Fitting a nanobody to a tetratricopeptide repeat protein

How does a binder cover a helical surface where oily side chains lie among charged ones? The target, a tetratricopeptide repeat protein from Nonomuraea wenchangensis (possibly just one domain of it), presents leucines alongside acidic and basic groups. Burying a leucine is generally favorable, whereas burying a charge is costly unless it finds a partner.

Target sequence: MRAYREALRRCPDDRAALSLLGLQLIETGRAAEAVSLLVKVAGGRSRDADLLLVLGTAQLATEPERGRRTLARFLAVAPAGHPAVPRIRDLLLHPVPRYRLNVGT

Starting nanobody: QVQLQESGGGLVQPGGSLRLSCAASGSVSDILGMGWYRQPPGKQREWVAMISPTGSTVYADSVKGRFAISRDNAKNTVYLQMNDLKPEDTAVYYCNAYLIGGSSWGQGTQVTVSS

In silico complex, binder last:
């Protein structure tokens, strides 16, 4: 986890570093912290597909209906051929139990 | 399930270059991001670089300007171009993938920078 802290020390607003930190927090069962971090920069008007993907994934673990709305925004802005699109479409067609998303329960 | 296979490690002199490859297979649509970590001898594993699905990159300070991460989506492969290699870059390099529902790691490839 120390790598994400080092990247952000240099560039607090670096979107790639924020995505990395968010992914590492989700992986370690800290999805609520990932939401707190990312909601500030991926607010209601963000068009950054990668940030929306990470935020929405984290939100599925904490507030599933909000996560689904965020992932719908991801699908609306994702570039053609974005590799996660097929999986996210499938997720939005079916409810996914929280524990399958590696988020603590 | 996502499987990751690294290749491209080896022995190189200081100032030399290597290119690592990491091929992903299986449920590749689950991948949220891919990157590289390394474990120097006797030290903890440390993050090196990451690339997002759209191609945005981030690097650890120790490799910035010398290493370049890239991806080929058609092959589901990520590369790490390592230039101006130094003895302190000696490590086992691990590919990783962040997934919906966890992470996946390769077996590692040894990079040794020595005279």
């Amino acid at each position: 986890m120390r790598a994400y802290r080092e990247a952000l020390r240099r560039c607090p607003d670096d979107r790639a570093a924020l995505s990395l930190l968010g992914l590492q927090l989700i992986e370690t069962g800290r999805a609520a912290e990932a939401v707190s971090l990312l909601v500030k920069v991926a607010g209601g008007r963000s068009r950054d597909a990668d940030l929306l993907l990470v935020l929405g994934t984290a939100q599925l673990a904490t507030e599933p209906e909000r996560g689904r709305r965020t992932l719908a925004r991801f699908l609306a802005v994702a570039p053609a051929g974005h590799p996660a699109v097929p999986r996210i479409r499938d997720l939005l067609l079916h409810p996914v139990p929280r524990y399958r998303l590696n988020v603590g329960t | 399930q996502v499987q990751l296979q690294e290749s491209g490690g080896g022995l190189v002199q200081p100032g030399g270059s290597l290119r690592l490859s990491c091929a992903a297979s299986g449920s590749v649509s689950d991948i949220l991001g891919m990157g590289w970590y390394r474990q120097p001898p006797g030290k903890q594993r440390e993050w090196v670089a990451m690339i997002s699905p759209t191609g945005s990159t981030v690097y650890a300070d120790s490799v910035k300007g010398r290493f370049a991460i890239s991806r080929d989506n058609a092959k589901n492969t990520v590369y790490l171009q390592m230039n101006d290699l130094k003895p302190e870059d000696t490590a086992v390099y691990y590919c990783n993938a962040y997934l919906i529902g966890g992470s996946s790691w390769g077996q590692g490839t040894q990079v040794t920078v020595s005279s």

All structures and binding changes here come from computer prediction, with nothing measured in the lab. Residues are numbered sequentially along each chain, not by an antibody scheme. Each variant carries a single swap in the binder and is compared with the template, the leading design at that point, which to begin with is the starting nanobody.

1. How does the S103Y variant, altered in CDR3, fare against the target compared with the template? Prediction: it fares worse. The binder's S103 lies against the target's E27 and forms a hydrogen bond with it. Tyrosine keeps the contact but loses the bond, probably because its hydroxyl sits too far from the backbone to meet the same carboxylate. Serine stays.

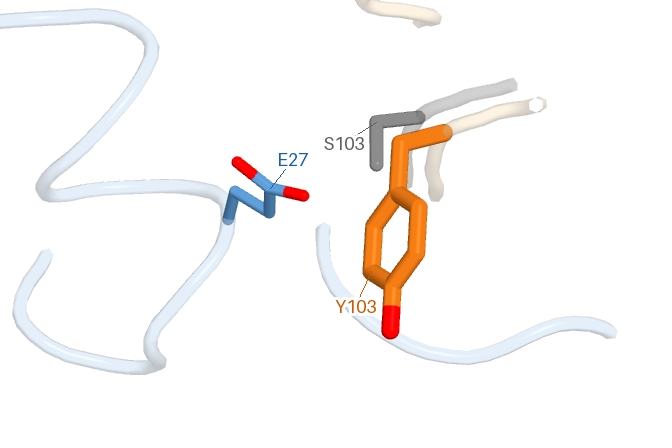
S103Y beside the target's E27, with the old side chain in gray, the new one in orange and target residues in blue. These views use one predicted model apiece and draw its polar contacts as dashes; the discussion ignores those that don't recur across predictions.

2. Does I31R, in CDR1, do anything to binding at all? Prediction: yes, it weakens it greatly. The binder's I31 only grazes the target's A84, yet with arginine there the complex has no reliable modelled arrangement. So slight a contact does not explain the loss, though isoleucine may help to shape the loop. The swap is dropped.

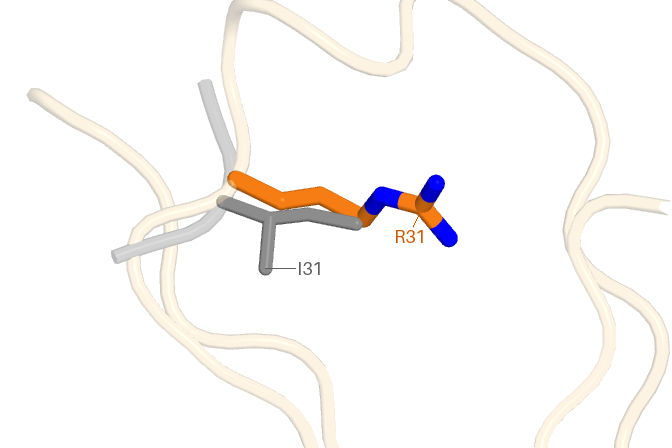
Close-up of I31R, with no target residue near enough to be drawn.

3. Does the binder hold the target better with D30E in CDR1? Prediction: no, about the same. The binder's D30 forms a salt bridge with the target's R87. The longer glutamate keeps that bridge and also rests against the arginine, while elsewhere the binder's K64 comes near the like-charged target R10. Either acid seems able to reach R87, and the template keeps aspartate.

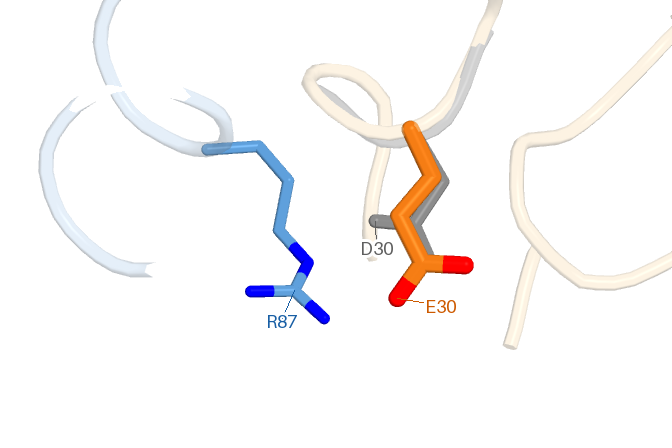
D30E shown with the target's R87.

4. How does T54V, in CDR2, compare with the template? Prediction: it fares far worse. The binder's T54 hydrogen-bonds to the target's D50 through both side chain and backbone, and nestles against D50 and P79. Valine has nearly the same shape but no hydroxyl. It still touches D50, but the bonds and the P79 contact disappear, and the binder's S103 no longer sits snugly against target E27. Covering an acid without a hydrogen-bond donor is the likely cost, so threonine remains.

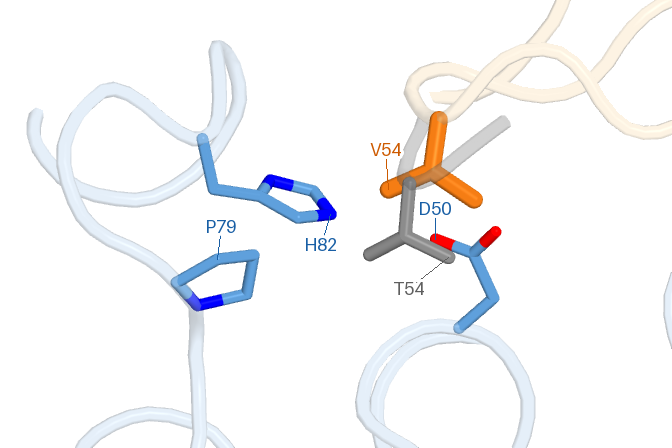
T54V among the target's D50, P79 and H82.

5. Does G33Y, in CDR1, change binding? Prediction: yes, it weakens it. The binder's G33 just brushes the target's L23. Tyrosine reaches target S19, L23 and V54 and hydrogen-bonds to S19, while binder Y37 gains a bond to target Y4 and binder T54 meets target H82. However, the binder's L32 loses L23, and T54 loses its close fit and backbone bond with target D50. The ring appears to win its contacts by displacing useful neighbors, and glycine is retained.

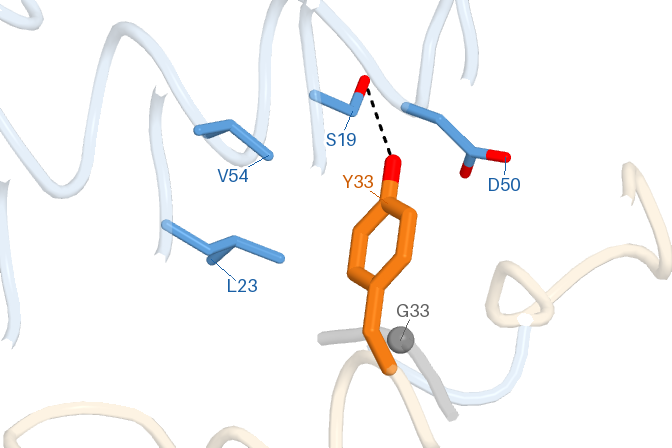
G33Y with the target's S19, L23, D50 and V54.

6. Is binding better with V58F in CDR2? Prediction: no, far worse. The binder's V58 fits against the target's A16, A17 and L20. With phenylalanine, no trustworthy placement of the binder emerges, so its new contacts cannot be read. Alanines let a partner come close to the helix, which plausibly leaves room for valine but not for a ring. Valine stays.

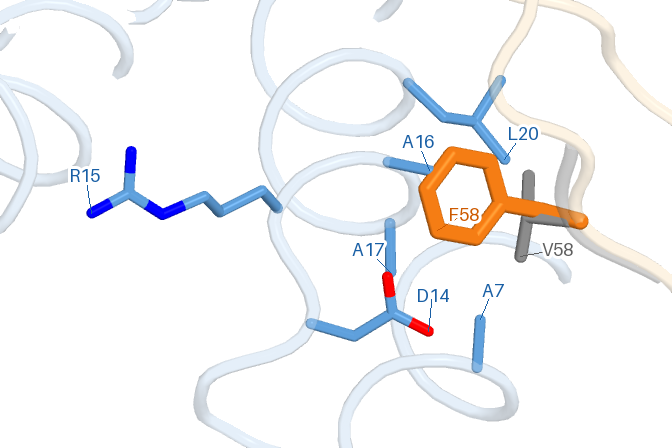
V58F laid onto the template's pose, near the target's A7, D14, R15, A16, A17 and L20.

7. How does the I100Q variant, altered in CDR3, fare? Prediction: worse than the template. The binder's I100 leans on the target's R87, whose long side chain has a hydrocarbon stretch suited to a nonpolar partner. Glutamine gives up that contact and touches target T57 instead. The binder's P53 gains contact with target D50, but this apparently does not make up the loss, and the swap is set aside.

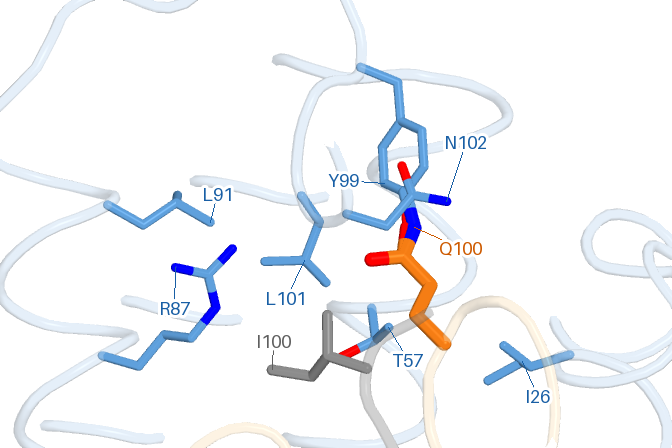
I100Q surrounded by target residues including I26, T57, R87, L91 and L101.

8. Does I100D, at the same CDR3 position, affect binding? Prediction: yes, it weakens it severely. Like glutamine, aspartate trades the isoleucine's contact with target R87 for one with T57, and it forms no salt bridge with the arginine. Together these variants suggest that the spot favors a nonpolar side chain and penalizes an unpaired charge more than a neutral amide. Isoleucine is kept.

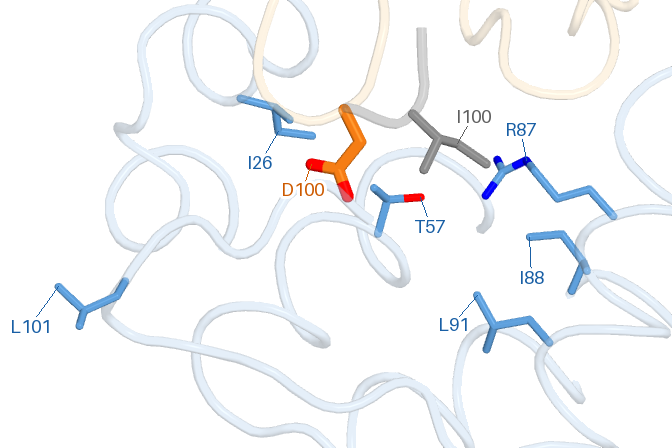
I100D with the target's I26, T57, R87, I88, L91 and L101.

9. Does the binder grip the target better with S52F in CDR2? Prediction: yes, better. The binder's S52 touches the target's D50 and hydrogen-bonds to it. Phenylalanine gives up the bond but stays in contact with D50 and spreads across target A16, S19, L20 and L23. Covering this largely nonpolar patch seems to be worth more than the serine's bond, perhaps because binder T54 can still serve the acid. This variant becomes the template.

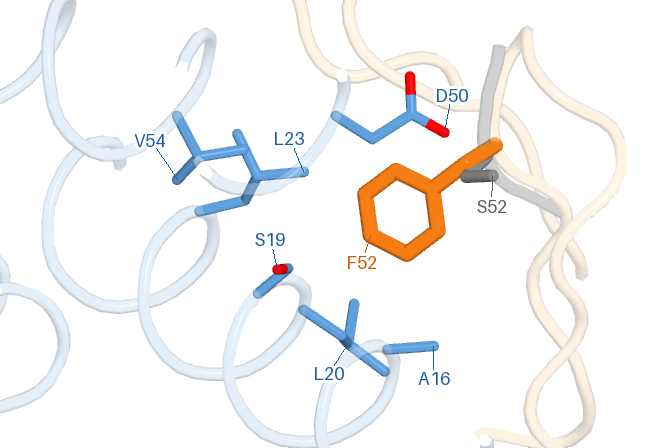
S52F amid the target's A16, S19, L20, L23, D50 and V54.

10. How does D30N, in CDR1, fare against the template, which now carries F52? Prediction: about equally. The salt bridge from the binder's D30 to the target's R87 becomes a hydrogen bond from a neutral amide. Taken with D30E, this suggests that a polar partner for the arginine is enough, with or without a charge. Aspartate stays.

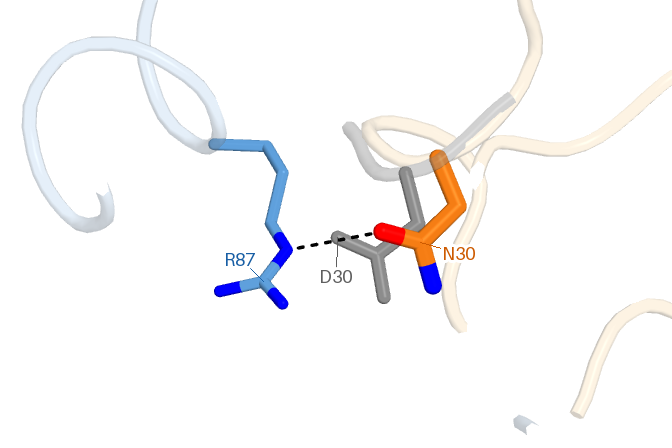
D30N next to the target's R87.

11. Does Y98E, in CDR3, make any difference to binding? Prediction: yes, it weakens it greatly. The binder's Y98 lies along a target helix, covering L20, L23, Q24 and E27. Glutamate retains only the L23 contact and brings its negative charge close to that of E27. Lost coverage and repulsion probably both contribute, though this variant cannot separate them. Tyrosine remains.

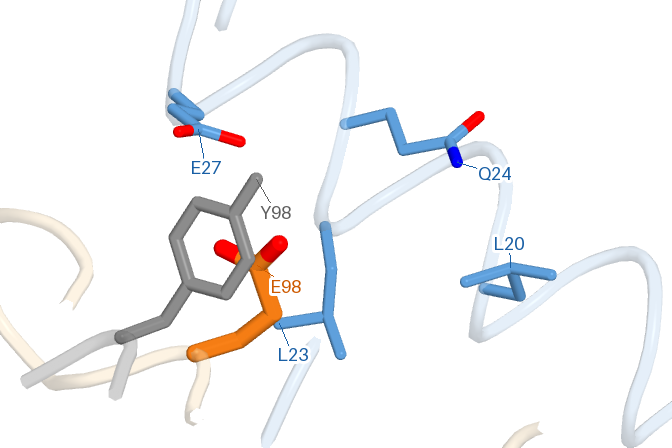
Y98E facing the target's L20, L23, Q24 and E27.

12. Is the target bound better with L99I in CDR3? Prediction: no, about the same. Neither leucine nor isoleucine at this binder position makes lasting contact with the target, so exchanging these similar side chains presumably leaves the interface undisturbed. The template is unchanged.

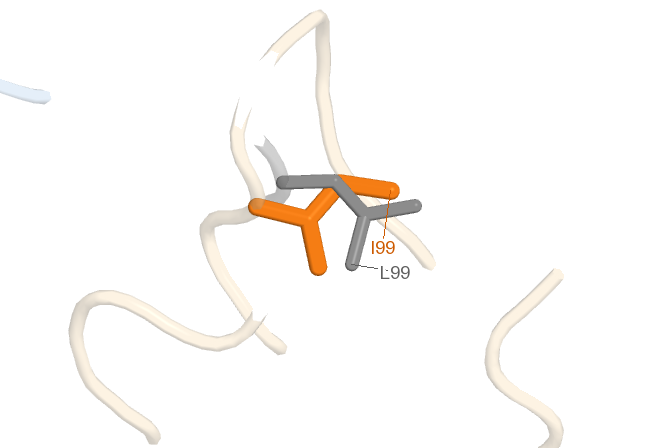
Close-up of L99I, where no target residue lies within drawing range.

13. How does the M50H variant, altered in CDR2, compare with the template? Prediction: it fares better. The binder's methionine rests on the target's L20, and so does the histidine that replaces it, so the contacts do not account for the gain. A compact, less flexible ring might fit better near binder F52, but that is conjecture. M50H joins S52F in the template.

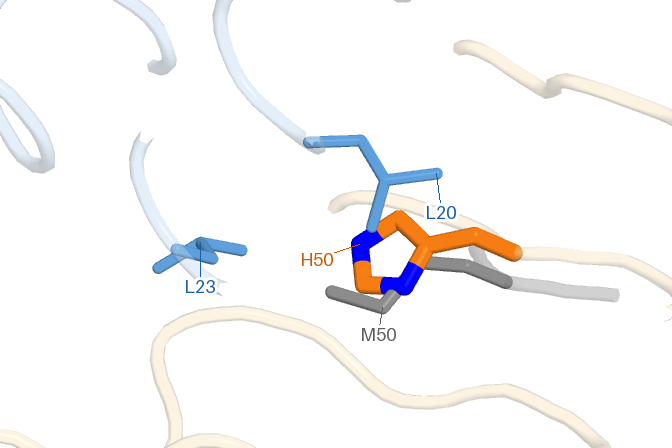
M50H beside the target's L20 and L23.

14. Does L32S, in CDR1, do anything to binding? Prediction: yes, it weakens it. The binder's L32 sits against the target's L23, L53 and T57, a mostly oily patch. Serine only skims the leucines and no longer reaches T57. It is probably too small and polar to cover this surface, and the swap is not kept.

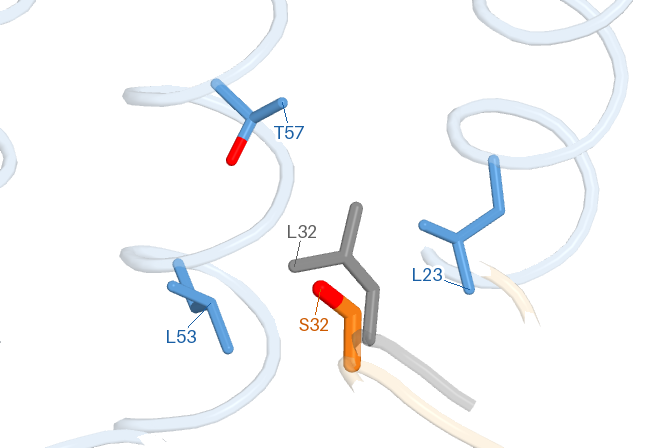
L32S with the target's L23, L53 and T57.

15. Does the binder do better with L32V at that CDR1 position? Prediction: no, about the same. Valine loses the leucine's contact with target T57 but keeps a close fit to L23 and L53. Elsewhere, the binder's W105 gains a hydrogen bond to target E27. Nonpolar cover for the target leucines seems to be the main need, although the new bond could be masking a small loss. Leucine stays.

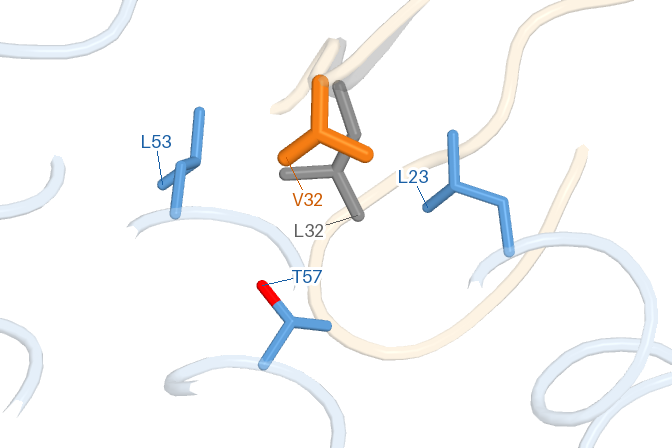
L32V against the target's L23, L53 and T57.

16. How does G101V, in CDR3, fare relative to the template? Prediction: about equally. The binder's G101 lightly touches the target's V103, and valine makes fuller contact with target N102 and V103. These residues lie near the end of the target chain, where mobility may make extra contact worth little. Glycine is retained.

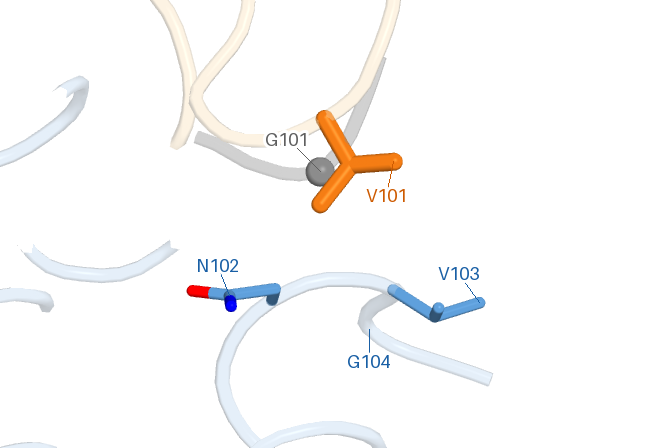
G101V near the target's N102, V103 and G104.

17. Does L32Y, in CDR1, alter binding? Prediction: yes, it weakens it. Tyrosine keeps the leucine's contacts with target L23, L53 and T57 and adds a hydrogen bond to T57. Farther away, binder W47 meets target A3, and binder D61 forms a backbone hydrogen bond with target E6, which brings their negative charges close. The local contacts do not explain the loss, but the distant changes hint that the bulky ring shifts the binder. With the serine and valine variants, this points to a medium-sized aliphatic side chain, and leucine remains.

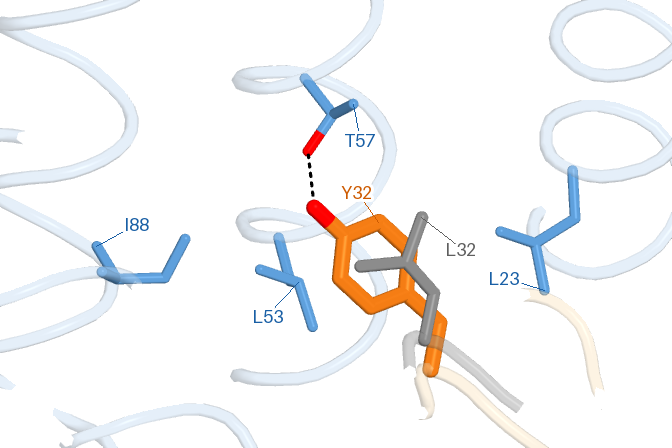
L32Y among the target's L23, L53, T57 and I88.

18. Does the binder hold the target better with S29A in CDR1? Prediction: no, about the same. The binder's S29 rests against the target's R87, whereas alanine makes only glancing contact with target P83, A84 and R87. The serine's contact seems to contribute little, and the template stays as it is.

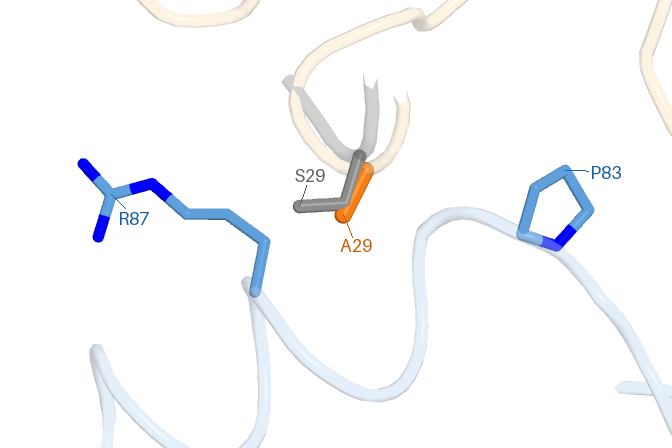
S29A close to the target's P83 and R87.

Which design comes out on top? The best overall is the starting nanobody with S52F and M50H. It is predicted to bind far better than the start, and its interface is modelled with confidence.

Final nanobody: QVQLQESGGGLVQPGGSLRLSCAASGSVSDILGMGWYRQPPGKQREWVAHIFPTGSTVYADSVKGRFAISRDNAKNTVYLQMNDLKPEDTAVYYCNAYLIGGSSWGQGTQVTVSS

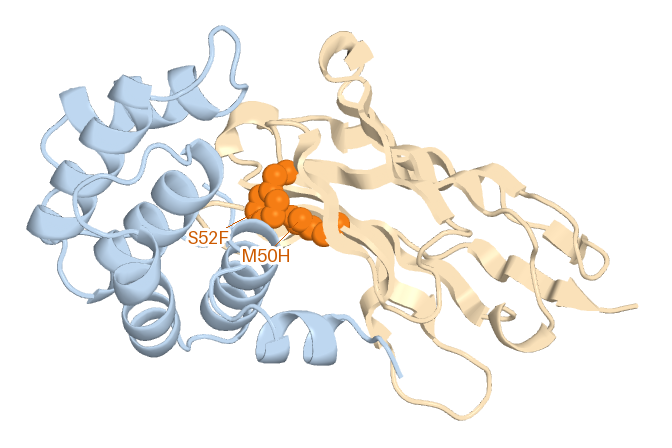
The whole final complex, with the target in pale blue, the binder in pale orange and the side chains changed by M50H and S52F as orange spheres.

What does this target want from a binder? The predictions favor broad, well-fitted cover for the helical face around the target's L20 and L23. On the binder, that means aromatic rings at F52 and Y98, a compact nonpolar side chain at V58, and leucine or valine at position 32, which also covers target L53. Histidine is favored over methionine at binder position 50, for reasons that remain unclear. Framework W47 adds contact with target Y4 and L20, and P53 meets target H82 and P83, though neither binder position is varied here.

For the target's acids, the predictions favor small hydroxyl donors, with binder T54 serving D50 and binder S103 serving E27. The unvaried framework Y37 supplies a hydrogen bond to target Q24. The target's R87 appears best served by a nonpolar neighbor at binder position 100 and a polar partner at position 30, where aspartate, glutamate and asparagine perform similarly.

The predictions argue against acids at binder positions 98 and 100, glutamine at 100, arginine at 31, serine at 32, and removing the hydroxyl at 54. They also disfavor the large rings tried at 32, 33, 58 and 103, while the modest swaps at 29, 99 and 101 change little. Added bulk is favored where it covers available nonpolar surface and leaves neighboring contacts in place.